Fitting a helical minibinder to a Bacillus DUF3168 protein

An exposed beta sheet poses an awkward chemical problem for a binder. It tends to lack a deep pocket, and its greasy side chains lie among polar ones that give up water only at a cost. The site on this target, a DUF3168 domain-containing protein from Bacillus, was such a surface of strands and adjoining loops, mixing aromatic, aliphatic and charged residues.

The target sequence was: MRDLHKEIKQALENNQELVQLLGGKRIGRLFFDGDKKSPYITFSEVNNQDGDFVDDEVYTSVLLYQIDIWSKKPIAMQCKKEVDKVMKSLGFTRFSTADLYEPDTGIHHYGMRYRTKIRLYEGE

The starting design, a 63-residue minibinder with two helices, was: NELEEQLDFLEFDLKMYEKGIKRLKKSDSDKDKKELKHAIKRYNAAKKLYERIKKEYEKELAQ

In silico complex, binder last:
């Protein structure tokens, strides 16, 4: 079974436009371990399913990731655009989004879900 | 449906908050004890938002 945790984190951190928008490499898997006054990104594997089979053996996996942008400011389009560029460069397709606002904390939450298929036989 | 998508995202986020809280509870560091307090506050606020949206969704289904 394969994942893309390191690839996603590195690609997001290597996008200079995104890093500038966040005010640093403010990206974590599952959680962000820093102050939360400035915007930050978390990402998580939502699902990892068997894809195609060859001779009754799994040949590919379908991976689903959720990318969340957290911000006290109503910033959306610029950060979303840069995240989308990174995820597309990794072969992902965006299939779902949600914009949320949490009144008790004043936090804007911009969620995006991405799907891709990866080969297993060469890179196990 | 916009409300369904919002609920699906929040359900997943609440699960991630729970995982983070469990990790922080296992730590003895003073830094993580402070972070735990903030994580619980954030979890409770997200859960409150989830319940509010869920009630709105159920109300729409009843119509």
């Amino acid at each position: 079974m394969r994942d893309l945790h390191k690839e996603i984190k590195q690609a997001l951190e290597n996008n200079q436009e995104l890093v500038q928008l966040l005010g640093g490499k403010r990206i974590g898997r599952l959680f962000f371990d820093g102050d939360k006054k400035s915007p930050y990104i978390t990402f998580s594997e939502v699902n990892n399913q068997d894809g195609d089979f060859v001779d009754d053996e799994v040949y590919t996996s379908v991976l689903l990731y959720q990318i969340d942008i957290w911000s006290k400011k109503p910033i959306a389009m610029q950060c979303k655009k840069e995240v989308d560029k990174v995820m597309k460069s990794l072969g992902f397709t965006r299939f779902s989004t949600a914009d949320l606002y949490e009144p008790d904390t004043g936090i804007h939450h911009y969620g995006m879900r991405y799907r891709t298929k990866i080969r297993l036989y060469e890179g196990e | 449906n916009e409300l369904e998508e919002q609920l699906d995202f929040l359900e997943f986020d609440l699960k991630m908050y729970e995982k983070g809280i469990k990790r922080l509870k296992k730590s003895d560091s003073d830094k993580d004890k402070k972070e735990l307090k903030h994580a619980i506050k954030r979890y409770n606020a997200a859960k409150k938002l989830y319940e509010r949206i869920k009630k709105e969704y159920e109300k729409e289904l009843a119509q």

All structures and binding outcomes here came from prediction, and none was measured. Each candidate was built on the best design so far, called the reference, and compared with it. The starting design was the first reference. The model could not place it reliably on the target, so its residues had no dependable contacts.

The first candidate changed phenylalanine 9 to valine in the binder's first helix. Next to the reference, it was predicted to bind worse. Its placement remained uncertain, so the loss of the ring could not be tied to any interaction.

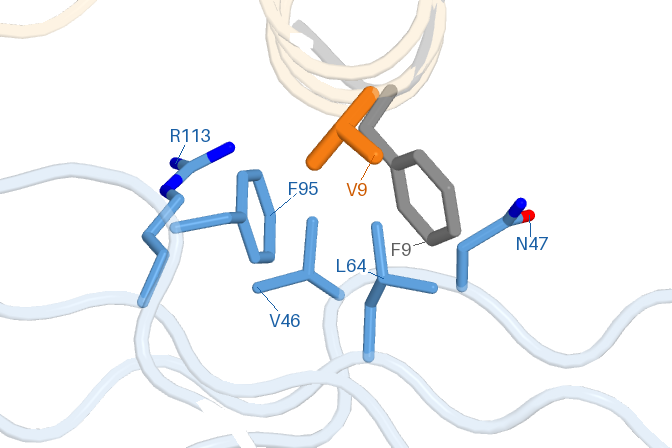
Phenylalanine 9 to valine near target Val46, Leu64 and Arg113, with the old binder laid onto the new pose, the old side chain gray, the new one orange and target residues blue. Only one of the repeated predictions is pictured each time, with dashes for its possible hydrogen bonds; the text counts only contacts that most of the models share.

The second candidate changed lysine 19 to alanine, also in the first helix. The model indicated impaired binding. Alanine generally suits a helix, but the binder still found no settled position, and no contact explained the result.

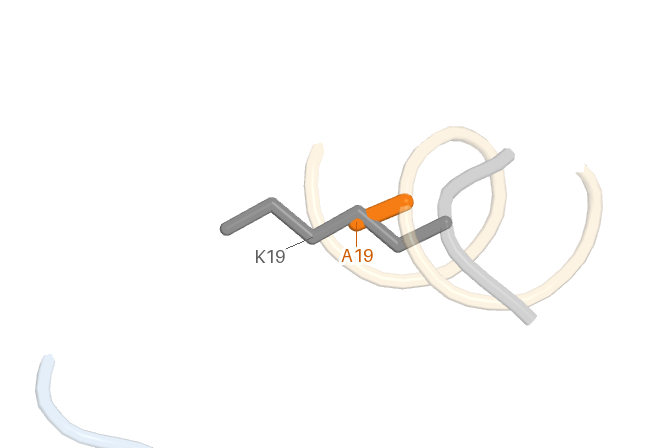
Lysine 19 to alanine, with no target residue close enough to be drawn.

When phenylalanine 9 to methionine was tried, predicted binding dropped. Methionine kept a hydrophobic side chain while trading a rigid ring for flexibility, and it brought no convincing fit.

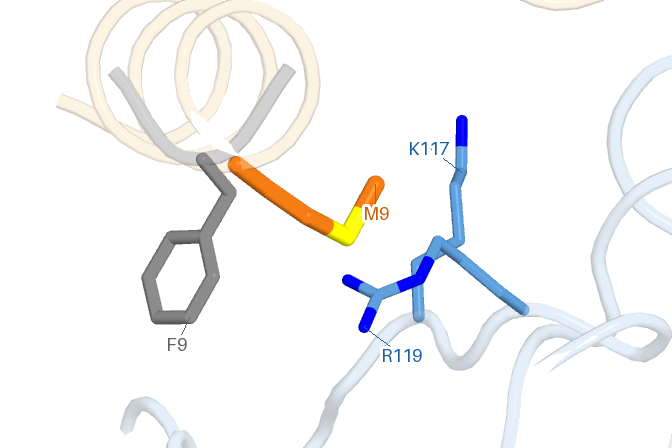
Phenylalanine 9 to methionine near target Lys117 and Arg119, with the old binder laid onto the new pose.

The fourth candidate combined leucine 10 to tryptophan and phenylalanine 12 to leucine in the first helix with arginine 52 to aspartate in the second. The computed verdict was destabilizing for binding. The complex stayed ill defined, and the redistributed bulk could not be separated from the reversed charge.

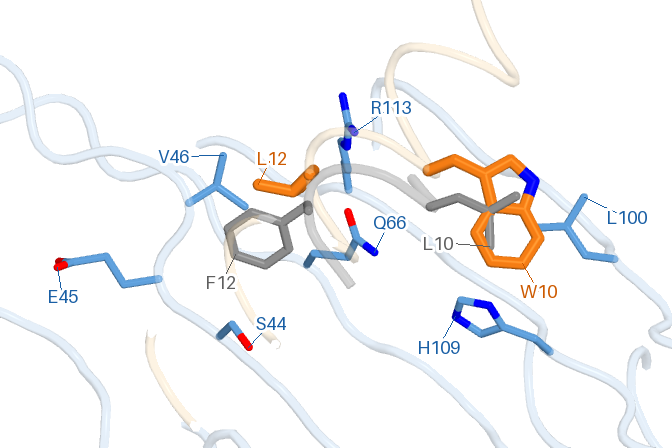
Leucine 10 to tryptophan and phenylalanine 12 to leucine, with target Val46, Gln66, Leu100 and Arg113.

Next came alanine 45 to leucine in the second helix. From what the model said, it likely diminished binding. The added hydrophobic surface found no reliable partner.

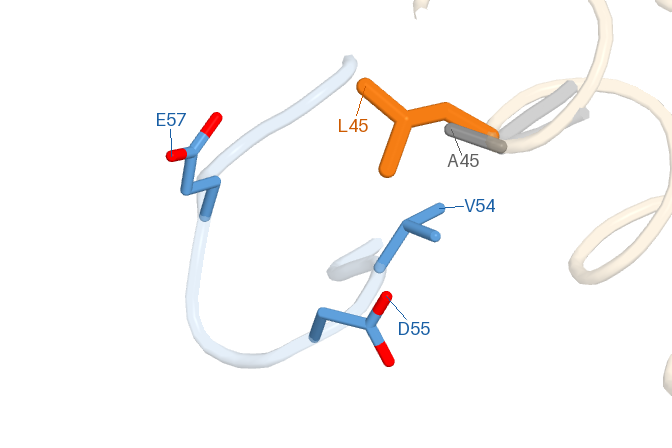
Alanine 45 to leucine near target Val54, Asp55 and Glu57, with the old binder laid onto the new pose.

The sixth candidate changed leucine 10 to isoleucine, methionine 16 to threonine and leucine 49 to alanine. The prediction made it a loser for binding. Placement was again unresolved. Beta-branched residues suit helices less well, and two side chains had shrunk, but either explanation was conjecture.

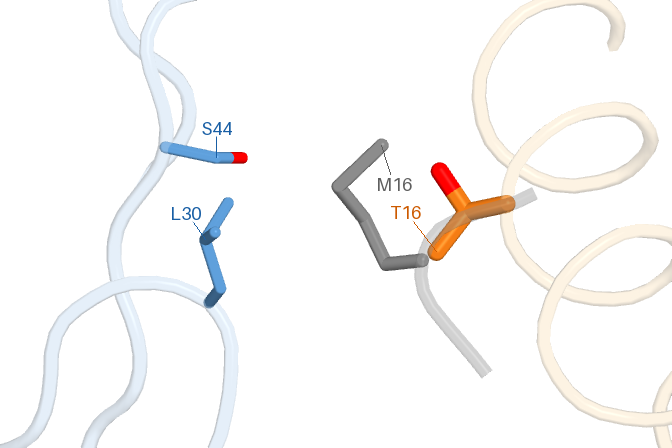
Methionine 16 to threonine, with target Leu30 and Ser44.

The seventh candidate changed phenylalanine 9 to histidine. Compared with the reference, it was expected to bind less well. The smaller, more polar ring left the binder without a definite position.

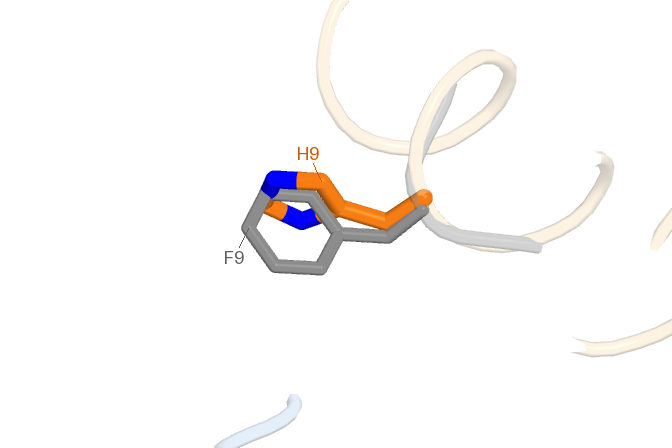
Phenylalanine 9 to histidine, with the old binder laid onto the new pose and no target residue close enough to be drawn.

The eighth candidate joined phenylalanine 9 to tyrosine and aspartate 13 to isoleucine with lysine 48 to tyrosine in the second helix. Modelled binding was impaired. Replacing two charged residues with less polar ones yielded no trustworthy interface, and no single change could be blamed.

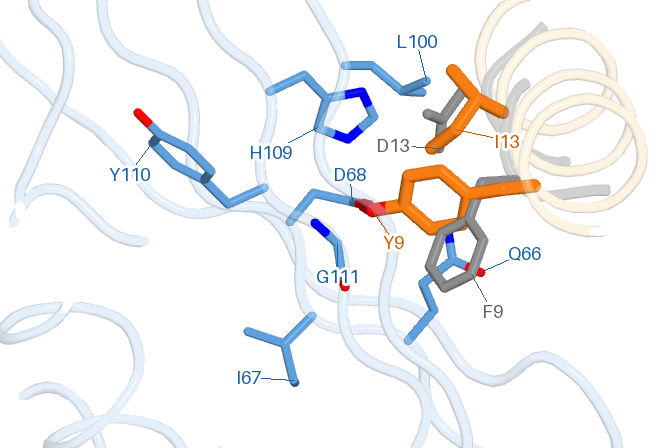
Phenylalanine 9 to tyrosine and aspartate 13 to isoleucine, with target Gln66, Asp68, Leu100 and His109.

Phenylalanine 9 to tyrosine was then tried with arginine 42 to glycine and alanine 45 to glutamate, both in the second helix. Binding fell, according to the model, and the pose stayed doubtful. Glycine may have loosened that helix, although its effect was not isolated.

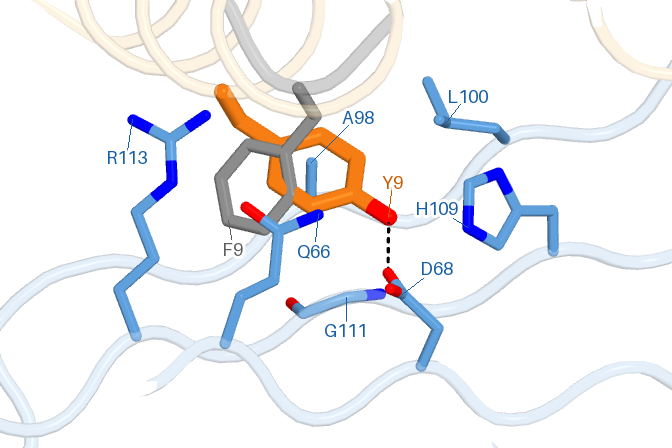
Phenylalanine 9 to tyrosine, with target Gln66, Ala98, Leu100 and Arg113.

The tenth candidate changed phenylalanine 9 to glutamate, aspartate 13 to serine and, in the second helix, glutamate 35 to phenylalanine. The set was computed to destabilize binding. In effect it moved a ring from one helix to the other, but there were no reliable contacts to interpret.

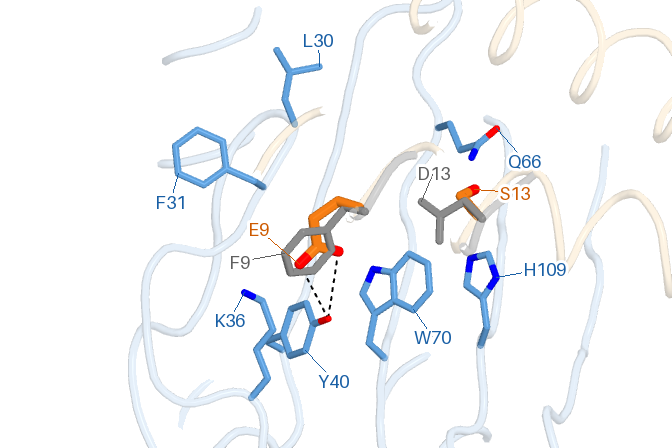
Phenylalanine 9 to glutamate and aspartate 13 to serine near target Phe31, Tyr40 and Trp70, with the old binder laid onto the new pose.

The eleventh candidate changed phenylalanine 12 to arginine. The model suggested that this weakened binding, again without locating the binder securely. The starting design remained the reference. Comparisons between such uncertain complexes said little about what any one position needed.

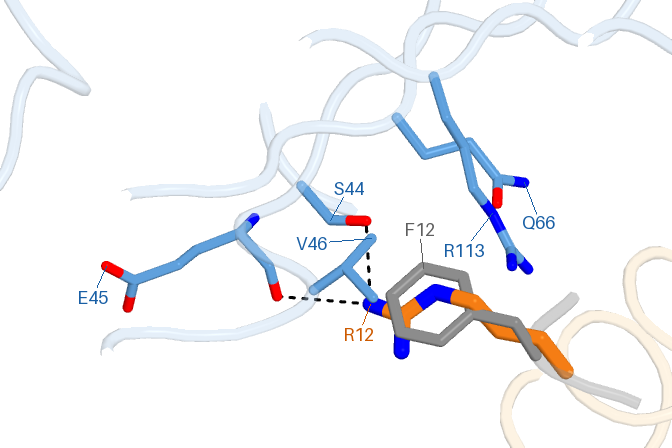
Phenylalanine 12 to arginine, with target Glu45, Val46, Gln66 and Arg113.

The twelfth candidate changed glutamate 5 to asparagine in the first helix, and arginine 42 to phenylalanine and alanine 45 to arginine in the second. None of the old residues had an established partner. The prediction made this a winner for binding, and it became the reference.

The binder now had a defined position. Its Asn5 hydrogen-bonded to the backbone of target Thr97, its Phe42 lay against target Phe31, and its Arg45 formed a salt bridge with target Glu102. A strand's backbone offers polar groups that an amide can satisfy, an exposed ring offers surface for another ring to cover, and a carboxylate attracts arginine. Attachments on both helices plausibly fixed the orientation, but the credit belonged to the changes together.

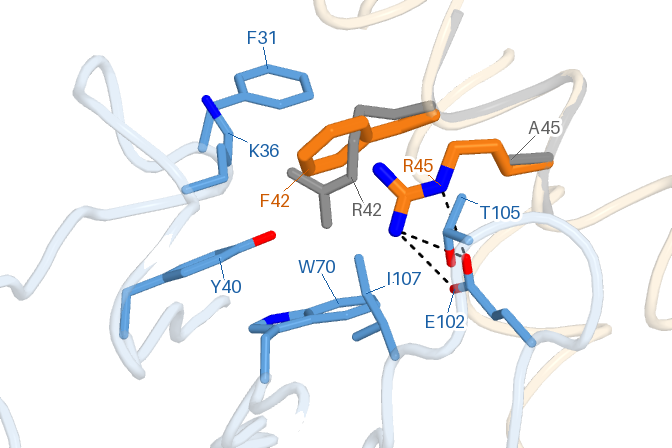
Arginine 42 to phenylalanine and alanine 45 to arginine near target Phe31, Trp70 and Glu102, with the old binder laid onto the new pose.

The thirteenth candidate changed phenylalanine 12 to proline, arginine 23 to lysine and histidine 38 to alanine. In the reference, Phe12 rested on target Val46 and Gln66, Arg23 in the first helix had no lasting partner, and His38 in the second hydrogen-bonded to target Asp33. Beside the reference, this candidate was predicted to bind far worse. The defined pose disappeared. Proline was the natural suspect, since it lacks the backbone NH that a helix needs for hydrogen bonding.

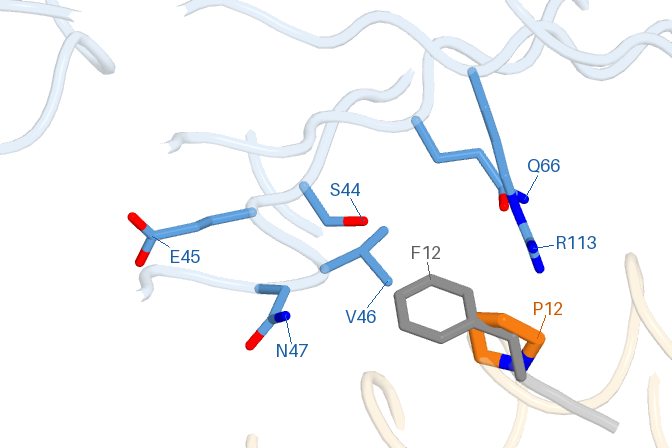
Phenylalanine 12 to proline as part of the triple change, with target Val46, Gln66 and Arg113.

The fourteenth candidate made the change of phenylalanine 12 to proline alone, replacing the ring that lay on target Val46 and Gln66. The model reported impaired binding, though less severely than for the triple change. Proline by itself was enough to unsettle the pose, probably by distorting the first helix at the interface. Both proline candidates were discarded.

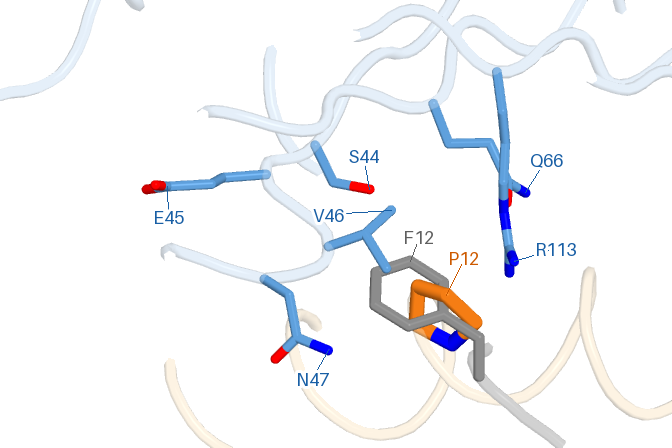
Phenylalanine 12 to proline alone, with target Val46, Gln66 and Arg113.

The fifteenth candidate changed phenylalanine 12 to glutamate, histidine 38 to alanine and arginine 52 to tyrosine. Phe12 and His38 had the partners just described, while Arg52 lay against target Pro103 and formed a salt bridge with target Asp104. Predicted binding rose, and all three changes were carried forward.

Binder Glu12 now leaned on target Arg113, Ala38 fitted against target Phe31, and Tyr52 kept the contact with target Pro103 without the salt bridge. Target Arg113 gave up its salt bridge and backbone hydrogen bond with binder Asp8, and instead paired with binder Asp13 and hydrogen-bonded to the backbone of binder Phe9. That phenylalanine left target Ser96, and binder Glu35 gained a salt bridge with target Arg29.

The helices seemed to have reseated. Glutamate put negative charge near an arginine, alanine may have allowed a closer approach to a ring, and tyrosine offered proline a flat face. Their shares were unknown, but position 12 evidently did not need to be aromatic, which supported helix distortion as the trouble with proline.

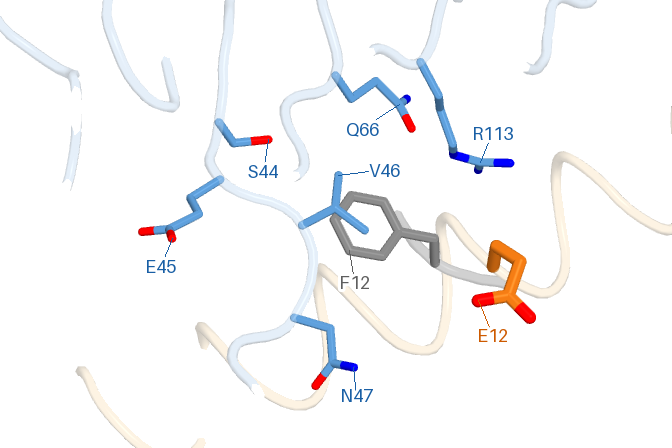
Phenylalanine 12 to glutamate, with target Val46, Gln66 and Arg113.

The sixteenth candidate returned to lysine 19 to alanine. In the current reference, the lysine only grazed target Asn47. The computed verdict was stabilizing for binding, and the change was kept. Ala19 had no persistent partner, so contacts did not explain the gain. The same change had fared worse in the starting design, showing that its value depended on the surrounding sequence and perhaps on having a settled pose.

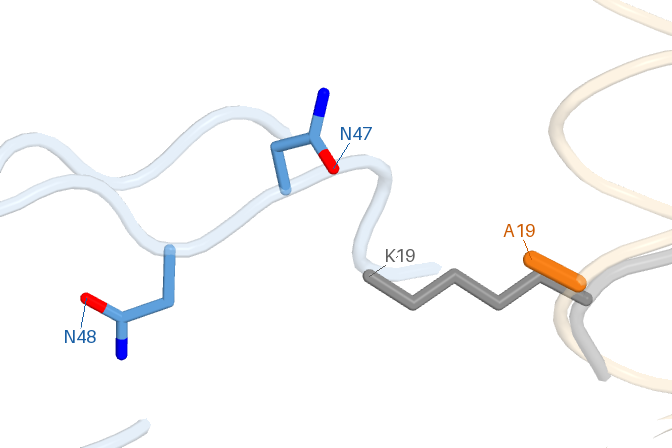
Lysine 19 to alanine, with target Asn47 and Asn48.

The seventeenth candidate changed glycine 20 to isoleucine in the first helix, where the glycine had made no regular contact with the target. From what the model said, this likely enhanced binding greatly, and it became the reference. Ile20 only brushed target Leu30, Ser44 and Glu45. However, binder Met16 now settled against target Ser44 and Gln66, and binder Leu49 against target Tyr101. The benefit was therefore probably largely indirect: replacing flexible glycine may have firmed the helix and seated the binder more snugly.

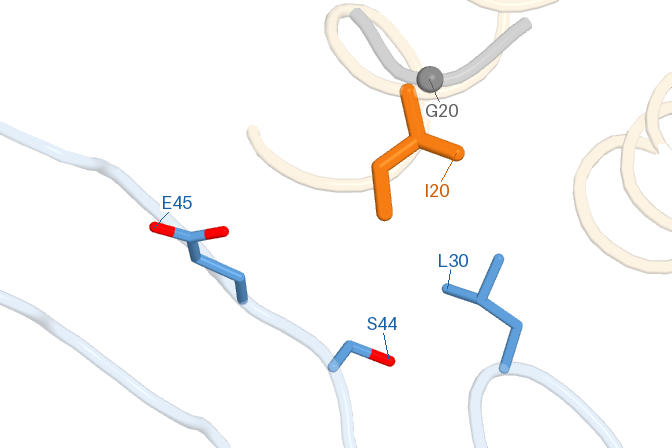
Glycine 20 to isoleucine, with target Leu30, Ser44 and Glu45.

This candidate was the best overall, with a confidently modelled interface and far better predicted binding than the start. It carried Asn5, Glu12, Ala19, Ile20, Ala38, Phe42, Arg45 and Tyr52.

Its sequence was: NELENQLDFLEEDLKMYEAIIKRLKKSDSDKDKKELKAAIKFYNRAKKLYEYIKKEYEKELAQ

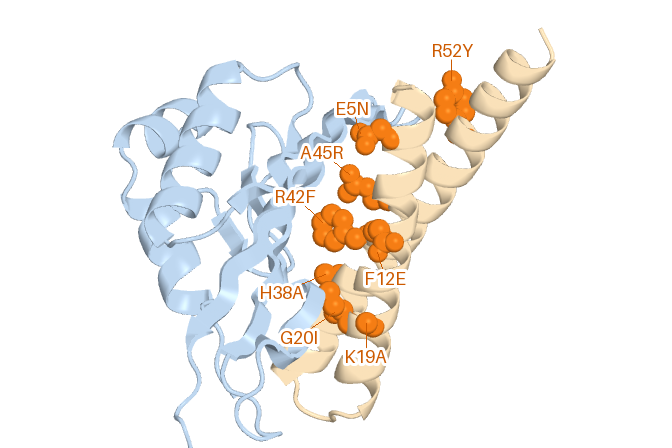
The whole final complex, with the target pale blue, the binder pale orange and side chains that differ from the start as orange spheres.

On the binder's first helix, the predictions favored hydrophobic side chains flanked by polar ones. Phe9 lay across target Gln66, Thr97, Ala98, Gly111 and Arg113, while Leu10 covered target Leu100 and Met16 covered target Ser44, Val46 and Gln66. Every candidate that replaced Phe9 fared worse, though all were tested before the pose settled. The amides Asn5 and Gln6 bonded to the target backbone at Thr97 and Asp99. The acidic Glu12 and Asp13 met target Arg113, with Asp13 also hydrogen-bonding to target Gln66.

On the second helix, the predictions favored a small residue at 38 beside target Phe31, a ring at 42 against target Phe31 and Trp70, leucine at 49 over target Leu100 to Glu102, and a ring at 52 on target Pro103. Complementary charges surrounded them: binder Lys34, Glu35, Arg45 and Lys48 paired with target Asp33, Arg29, Glu102 and Asp104, respectively. Binder Lys31 remained near the like-charged target Arg29, an untested possible liability. Many of these preferences rested on grouped changes or modelled contacts alone. The clearest predicted things to avoid were proline at 12 and glycine at 20, which suggested that this sheet favored firm helices to present its matching side chains.